The target is a DUF1064 domain-containing protein from Burkholderia.

Target sequence, numbered from its first residue: RSRWFHLIQLQAAGVIRNLQLQVPFVLTDRKQRDDGTWERASKYVADFVYIDVATGKQVVEDVKSAATRKNRTYIQKRKQMLEKYDITIKEV

Starting binder, a nanobody, numbered straight along the chain rather than by an antibody scheme: EVQLVESGGGLVQAGGSLRLSCAASGFTLSNSVSYWYRQAPGKEREWVAAIDSEGDTYYADSVKGRFTISRDNSKNTVYLQMNSLKPEDTAVYYCNVGDPPGPFTFENYWGQGTQVTVSS

Computed backbone of the complex, before any changes:
């Protein structure tokens, strides 16, 4: 919540642009199994995505505690974001 | 030119329902994430709901179970069905759409907003 307020201020100041919240990234597509059932898509939902005006580059931000950064599910998704999208998540 | 035109806002009594629409032109919704945000007088804009390119939906805790986001790809239109409305839902509602997420261009677009007023 406090990070959202800070980012709004940065956007108003022209430091960032195109701020969006809760942005889903598809990591693996849905796919049918041999038995006809469906494997659902896996996704990473970023807390914030925006453009850093000074660099012109996209920033993908996630607010993580130290314990959450060690969560195995999150770590796998972090690795998949790097592999599929060449995106390093900014952990705040 | 991208245009987003919201409609369906109005005055409604508490407990009532409204359906908001956001018709897009110059931009194809089926390959993007569409959002609804709202802003009450004197408050910051807040996120309400999203629908992604696969049709998965996401909601703020304050609206879960009462609001439903949907998209009609043939009409290039995203909707927000608002049920069990409360005075606290009074706000200008904005639709917002953006390029597919990725390492390339990341642009987003906003509608003009539509007023929703819930009387007690």
């Amino acid at each position: 919540r406090s990070r959202w307020f800070h980012l709004i201020q940065l956007q108003a100041a022209g430091v960032i642009r195109n701020l969006q919240l809760q942005v889903p990234f598809v990591l693996t597509d849905r796919k049918q199994r041999d038995d006809g059932t469906w494997e659902r898509a896996s996704k990473y939902v970023a807390d914030f995505v925006y453009i850093d005006v000074a660099t012109g580059k996209q920033v993908v931000e996630d607010v993580k505690s130290a314990a959450t950064r060690k969560n195995r599910t999150y770590i796998q998704k972090r690795k998949q974001m790097l592999e599929k999208y060449d995106i390093t998540i900014k952990e705040v | 030119e991208v245009q987003l035109v919201e409609s369906g806002g109005g005055l409604v009594q508490a407990g009532g329902s409204l359906r908001l629409s956001c018709a897009a032109s110059g931009f194809t919704l089926s390959n993007s994430v569409s959002y609804w945000y709202r802003q009450a007088p004197g408050k910051e804009r807040e996120w309400v709901a999203a629908i992604d390119s696969e049709g998965d939906t996401y909601y703020a805790d304050s609206v879960k179970g009462r609001f439903t986001i949907s998209r009609d790809n043939s009409k290039n239109t995203v909707y927000l069905q608002m049920n069990s409305l409360k005075p606290e839902d009074t706000a200008v509602y904005y639709c917002n759409v953006g390029d597919p997420p990725g390492p390339f261009t990341f642009e987003n677009y906003w509608g003009q907003g539509t007023q929703v007023t819930v009387s007690s």

Every structure and every binding result described here was computed; none of these proteins was made or tested in the laboratory.

The first variant was D52L + E54G, two swaps in the binder's CDR2. In the starting design, D52 rested against the target's P24 and formed a salt bridge with the target's K43. E54 also formed a salt bridge with K43, but it sat close to the target's D29, which carries the same negative charge. With both swaps in place, computed binding went down, and the starting design remained the working design. The model gave no reliable placement for L52 or G54. A likely reason is charge: the pair of swaps removed two of the acids facing a lysine, and neither leucine nor glycine can replace a salt bridge.

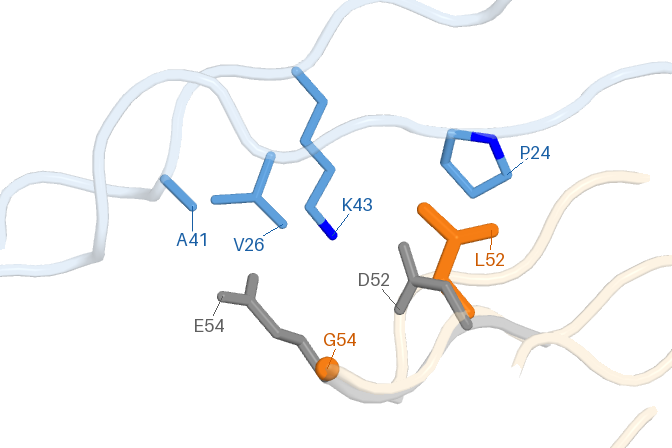
D52L + E54G laid onto the earlier design's pose, with old side chains in gray, new ones in orange and the target's P24, V26, A41 and K43 in blue. In every panel, a dashed line is a polar contact in that particular model; some don't hold up in repeat predictions, and the text doesn't count them.

Next came N96T, at the start of CDR3. N96 hydrogen-bonded to the target's Q20. The variant scored below the working design in the predictions, so N96 was kept. T96 had no trustworthy position in the model. Threonine is also small and able to hydrogen-bond, so a simple loss of polarity does not account for the drop, and the contacts offer no clear explanation.

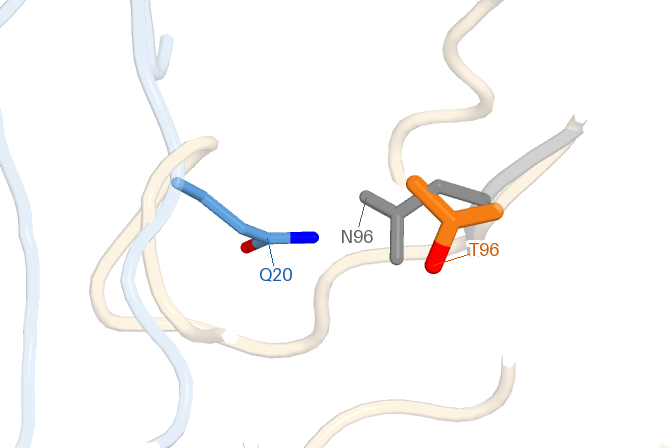
N96T laid onto the earlier design's pose, beside the target's Q20.

The third variant, E54T + F104N, paired a CDR2 swap with one in CDR3. E54 had the mixed surroundings already described, a salt bridge with the target's K43 and an unfavorable neighbor in D29. F104 made no steady contact with the target. Predicted binding was far stronger, and both swaps were carried into the working design. T54 hydrogen-bonded to K43 and lay against it, while N104 only grazed the target's Q58. Elsewhere, the binder's Y35 gained a hydrogen bond to the backbone of Q22 and P101 reached P24, though E107 lost its hydrogen bond to N18. Threonine may have helped by keeping a polar link to K43 without placing a negative charge near D29. Because the swaps came together, neither can be given the credit.

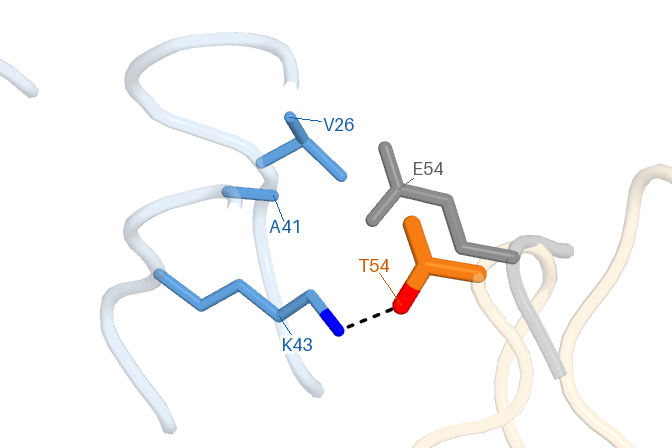
E54T, with the target's V26, A41 and K43.

Y35W changed one aromatic residue for a larger one in CDR1. In the working design, the side chain of Y35 hydrogen-bonded to the backbone of the target's Q22. Computed binding was essentially level, and Y35 stayed. W35 did make more contacts: it lay against Q20 and V23 and hydrogen-bonded to the backbone of L21 and Q22. T105 and N108 of the binder also picked up contacts. Tryptophan's larger ring system probably explains the wider reach, but here the extra contacts brought no clear predicted gain.

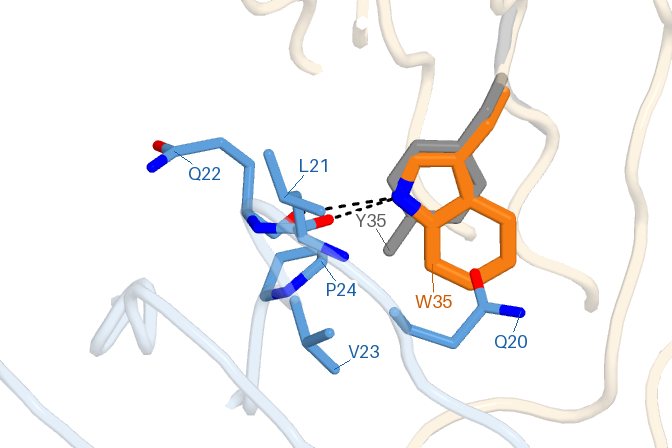
Y35W, with the target's Q20, L21, Q22, V23 and P24.

Y58N was a swap at the end of CDR2, where Y58 lay against the target's P24. Predicted binding was far weaker, and the working design kept its tyrosine. The model could not place N58 with any confidence. Asparagine is smaller and more polar than tyrosine, so the likely loss was the broad aromatic surface that had covered the proline.

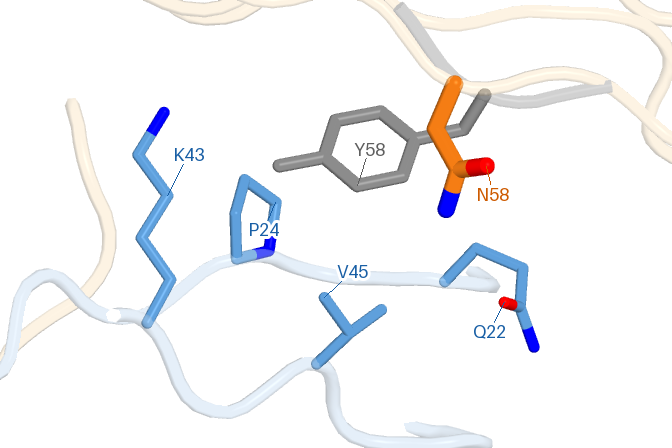
Y58N, with the target's Q22, P24, K43 and V45.

N108Q lengthened a CDR3 side chain by one carbon while keeping its amide. N108 sat against the target's Q20. The variant scored neither clearly above nor clearly below the working design in the computation, so N108 remained. Q108 kept touch with this part of the target, hydrogen-bonding to Q20 and to the backbone of N18 and resting against N18. Since both residues end in the same polar group, a similar result is unsurprising.

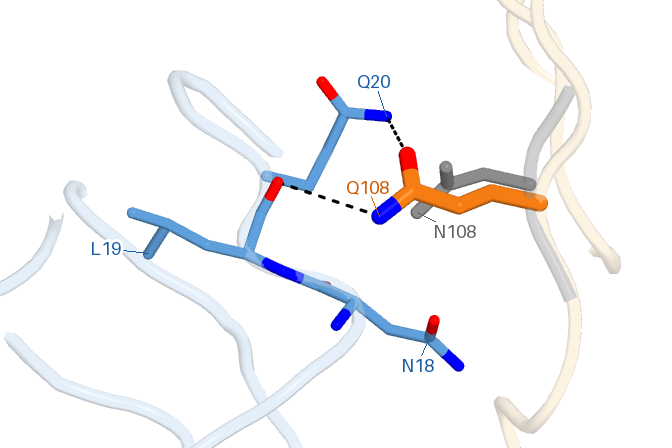
N108Q, with the target's N18, L19 and Q20.

In D56W, a CDR2 acid gave way to a large aromatic residue. D56 formed a salt bridge with the target's K43. Computed binding went down by a large margin, and D56 was retained. W56 was left without a dependable position. The probable cause is the lost negative charge, because tryptophan cannot form a salt bridge with lysine.

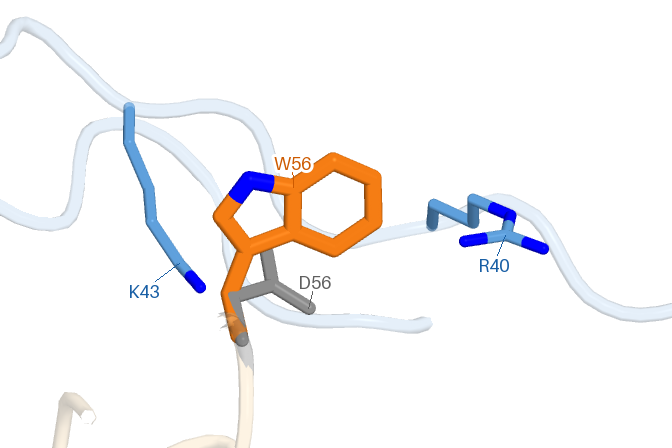
D56W laid onto the earlier design's pose, with the target's R40 and K43.

N96F + G102D + P103G made three swaps in CDR3. N96 made only slight contact with the target's Q20. The backbones of G102 and P103 each hydrogen-bonded to Q58, and P103 also lay against Y85. The triple variant was predicted to bind far more weakly, and none of its swaps was kept. All three new residues lacked a confident placement. Bulk at 96, charge at 102 and the loss of proline at 103 could each have disturbed the loop, but this variant cannot separate them.

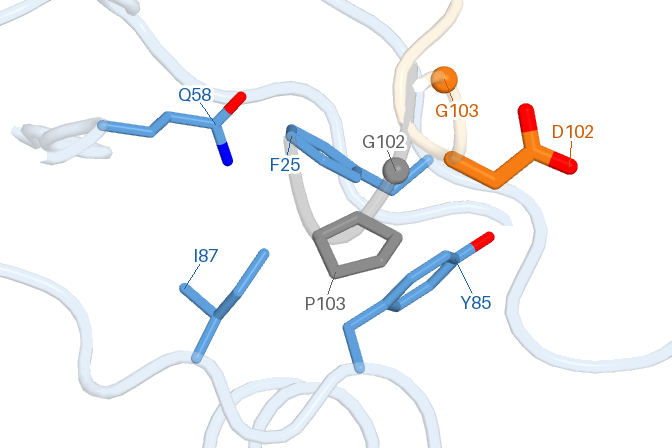
G102D + P103G, with the target's F25, Q58, Y85 and I87.

The ninth variant, Y35W + N96T + T105L, brought back two swaps seen earlier and added a third. Y35 hydrogen-bonded to the backbone of the target's Q22, N96 made slight contact with Q20, and T105 hydrogen-bonded to Q58 through both its backbone and its side chain. The combination scored above the working design in the predictions, and all three swaps were carried forward. W35 again lay against Q20 and V23 and hydrogen-bonded to the backbone of L21 and Q22. T96 still only brushed Q20, while L105 covered parts of I51, K57 and Q58. The binder's Y37 also gained contact with Q20. Greater nonpolar surface at 35 and 105 may have contributed. Y35W alone had made no clear difference and N96T alone had scored lower in the starting design, so the gain belongs to the combination.

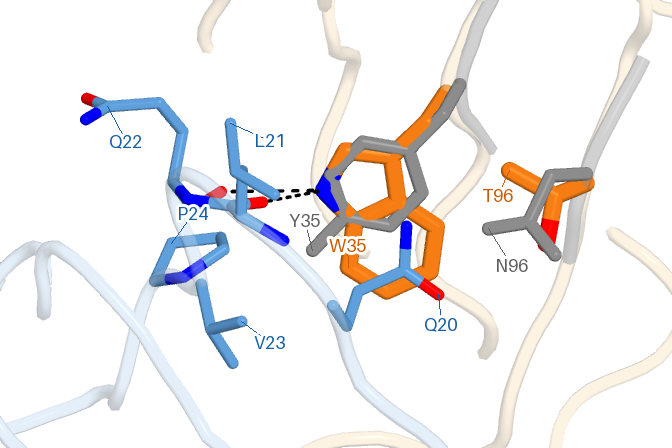
Y35W + N96T, with the target's Q20, L21, Q22, V23 and P24.

P101F placed an aromatic ring at a CDR3 position where P101 touched the target's V23, P24 and F25. Predicted binding was weaker, and the proline stayed. F101 kept its contact with F25 and added V26 and Y85, but it gave up V23 and P24. The backbone hydrogen bond from G102 to Q58 disappeared as well, along with the contacts of L105 with I51 and K57. The larger side chain probably forced the neighboring loop to shift.

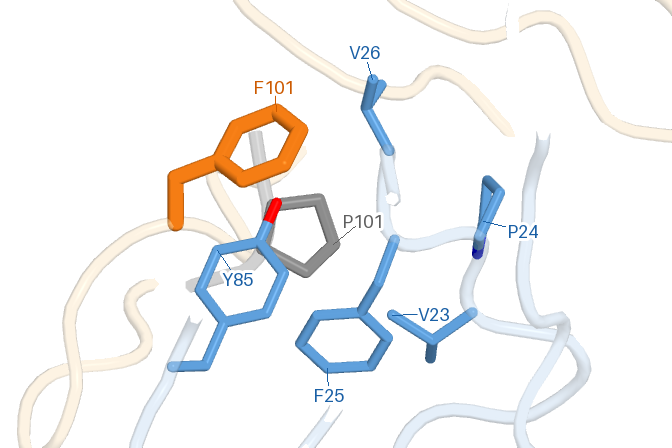
P101F, with the target's V23, P24, F25, V26 and Y85.

V33L was a modest enlargement in CDR1, where V33 lay against the target's P24. The computation showed no meaningful change, and V33 was kept. L33 made the same contact with P24, although N108 lost its hydrogen bond to Q20. Both side chains are nonpolar and close in size, which fits the flat result.

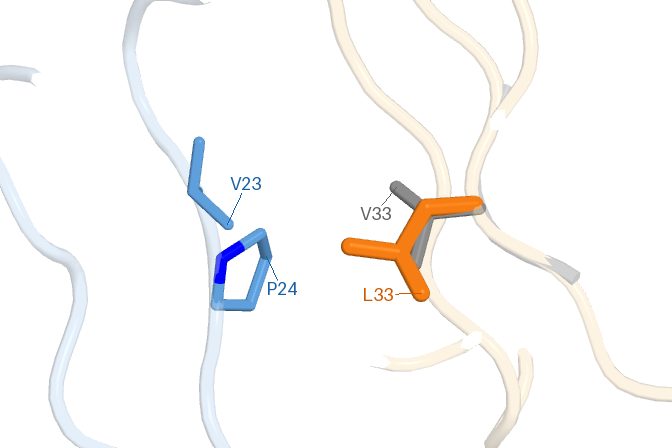
V33L, with the target's V23 and P24.

P101G + G102S altered two adjoining CDR3 residues. P101 touched the target's V23, P24 and F25, while the backbone of G102 hydrogen-bonded to Q58. This variant came out about even with the working design in predicted binding, and neither swap was adopted. G101 hardly met the target, and S102 had no steady contact. P100, however, moved onto V23 and F25, and F106 gained contact with Q58. That nonpolar replacement may have offset the losses, which included P103's contact with Y85.

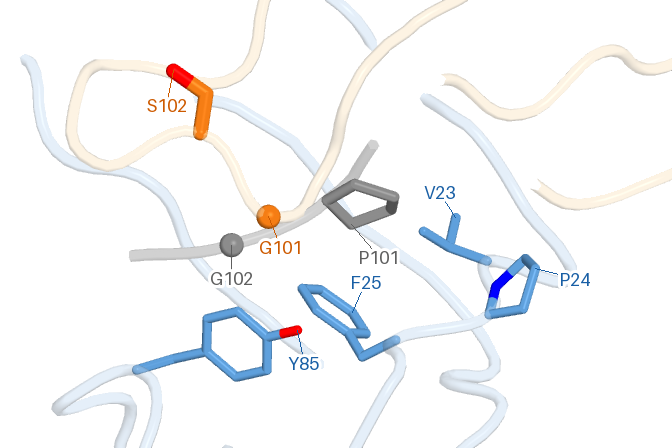
P101G + G102S, with the target's V23, P24, F25 and Y85.

T54E + G102V restored the starting residue at 54 and added a branched side chain at 102. T54 hydrogen-bonded to the target's K43 and lay against it, and the backbone of G102 hydrogen-bonded to Q58. Computed binding went down, so T54 and G102 remained. E54 regained its salt bridge with K43 but again sat near the like-charged D29. V102 preserved the backbone hydrogen bond to Q58. Repulsion from D29 is a plausible cost, though the swap at 102 may also have mattered.

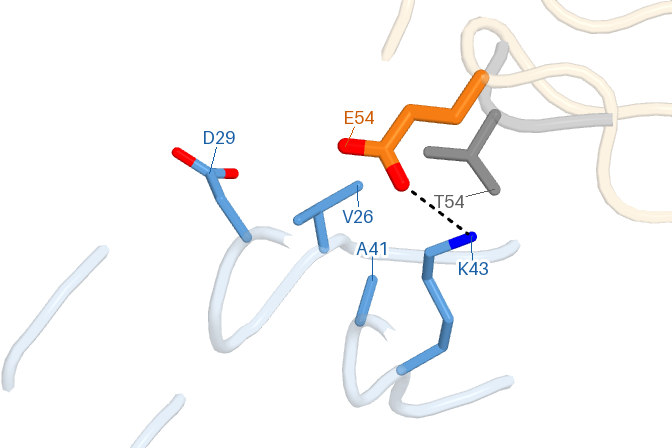
T54E, with the target's V26, D29, A41 and K43.

W35Y + L105T + N108Q reversed two carried swaps and included one tried before on its own. W35 lay against the target's Q20 and V23 and hydrogen-bonded to the backbone of L21 and Q22. L105 touched I51, K57 and Q58, and N108 touched N18 and hydrogen-bonded to Q20. The variant scored far below the working design in the predictions, which was left unchanged. None of the three new residues was placed with confidence. The loss of nonpolar surface at 35 and 105 may be to blame, but the three effects cannot be told apart.

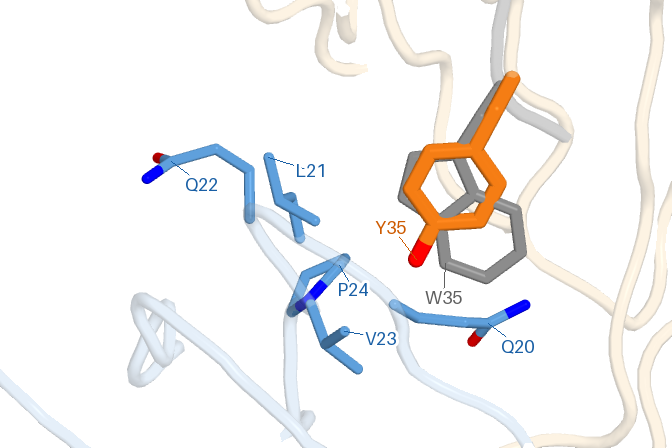
W35Y, with the target's Q20, L21, Q22, V23 and P24.

S53V exchanged a small polar CDR2 residue for a nonpolar one. S53 made only glancing contact with the target's V26. Predicted binding was stronger, and V53 joined the working design. Its own contact with V26 remained just as slight, and N108 lost its hydrogen bond to Q20. The contacts therefore do not explain the improvement.

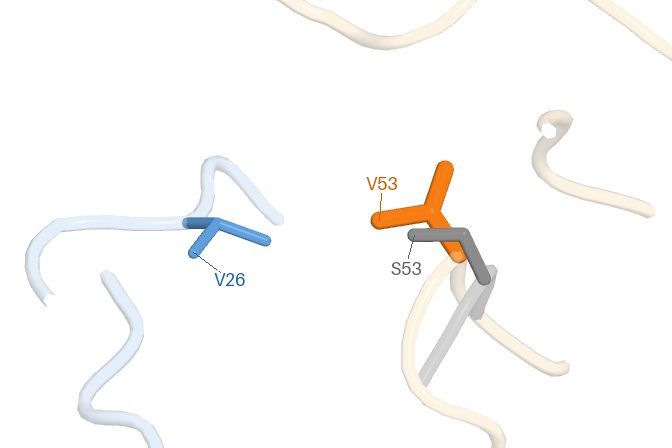
S53V, with the target's V26.

G102D tested on its own a swap that had earlier appeared in a group. The backbone of G102 hydrogen-bonded to the target's Q58. Computed binding fell sharply, and glycine was kept. D102 had no steady contact with the target, P101 no longer touched V23 or P24, and P103 lost Y85. Adding a charged side chain where glycine had none probably disturbed this mostly nonpolar stretch of the interface.

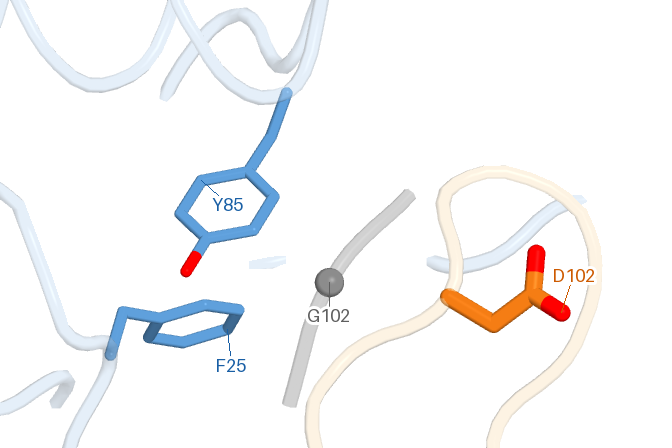
G102D, with the target's F25 and Y85.

T96H put an imidazole ring in place of a small side chain at the start of CDR3. T96 hydrogen-bonded to the target's Q20. The variant was predicted to bind far more weakly, and T96 stayed. H96 only skimmed Q20. Nearby, W35 lost its contact with Q20, Y37 lost its hydrogen bond to the same residue, and the backbone of F106 lost its hydrogen bond to N18. E44 did gain contact with W4. Histidine's greater size probably pushed neighboring residues out of place.

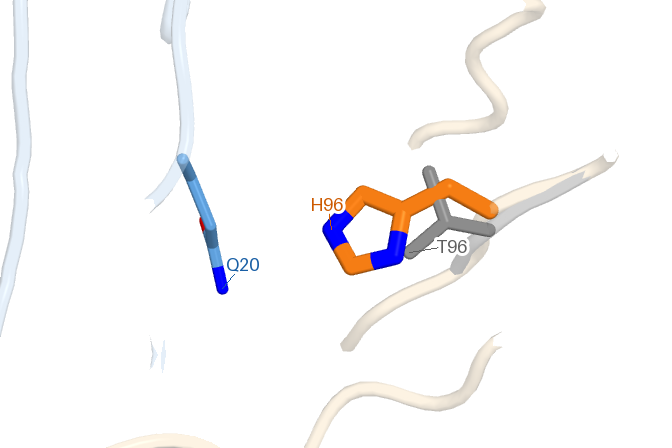
T96H, with the target's Q20.

P101Y again placed an aromatic residue at 101, this time with a hydroxyl group. P101 touched the target's V23, P24 and F25. Computed binding went down, and the proline was retained. Y101 hydrogen-bonded to the backbone of P24 and lay against P24, F25 and Y85, but contact with V23 now came from P100. G102 lost its backbone hydrogen bond to Q58, P103 lost Y85 and L105 lost Q58. As with phenylalanine, the bulk of the ring probably disrupted the surrounding loop.

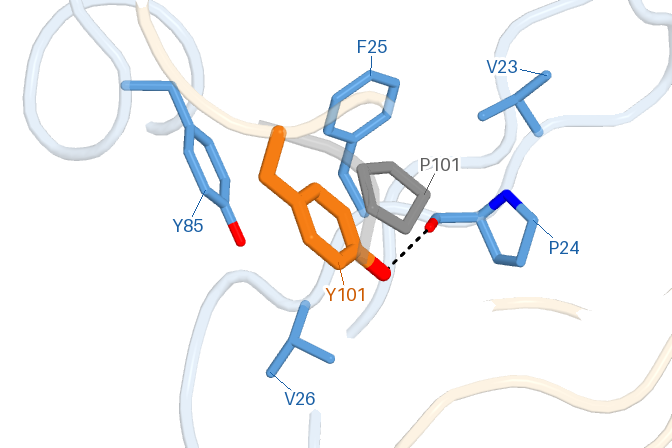
P101Y, with the target's V23, P24, F25, V26 and Y85.

The best design overall was therefore the one that carried Y35W, S53V, E54T, N96T, F104N and T105L. Its predicted binding was far stronger than that of the starting design.

Final binder: EVQLVESGGGLVQAGGSLRLSCAASGFTLSNSVSWWYRQAPGKEREWVAAIDVTGDTYYADSVKGRFTISRDNSKNTVYLQMNSLKPEDTAVYYCTVGDPPGPNLFENYWGQGTQVTVSS

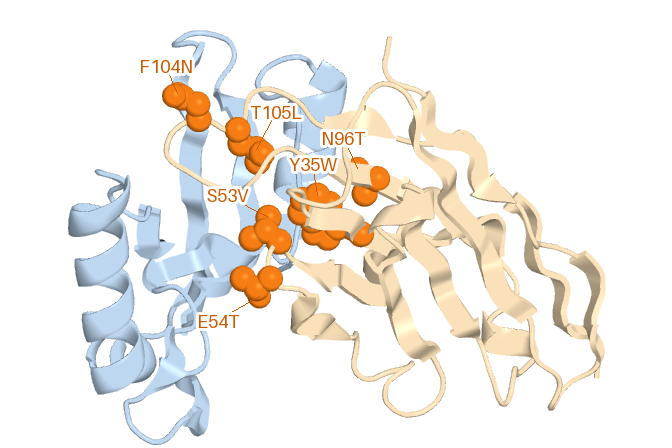
The whole final complex, with the target in pale blue, the binder in pale orange and the side chains that differ from the start shown as orange spheres.

The predictions favored a binder that met this target's charged patch and its nonpolar strand with different side chains. Around the target's K43 and R40, they favored an acid at 56, and probably one at 52, though D52 was only changed together with E54. At 54, they leaned toward threonine, which can hydrogen-bond to K43 without adding negative charge near D29; both tests of that position included another swap.

Along V23, P24 and F25, the predictions favored tyrosine at 58 and a compact nonpolar residue at 33, where valine and leucine did equally well. At 101, phenylalanine and tyrosine were both disfavored. Proline was kept there, although glycine held level when paired with G102S. Position 102 was best left as glycine: aspartate was strongly disfavored, while serine and valine were tested only alongside other swaps.

Near N18 through Q22, a small polar residue suited 96, and histidine did not. Threonine there was favored only in company with Y35W and T105L, so a swap that fails in one background may deserve another test in a later one. Tryptophan at 35 and leucine at 105 were likewise supported as part of that group. Either asparagine or glutamine served at 108. Valine at 53 was favored for reasons the contacts do not show. Above all, the predictions warned against losing the acid at 56 or the aromatic ring at 58, and against adding charge at 102 or bulk at 96 and 101.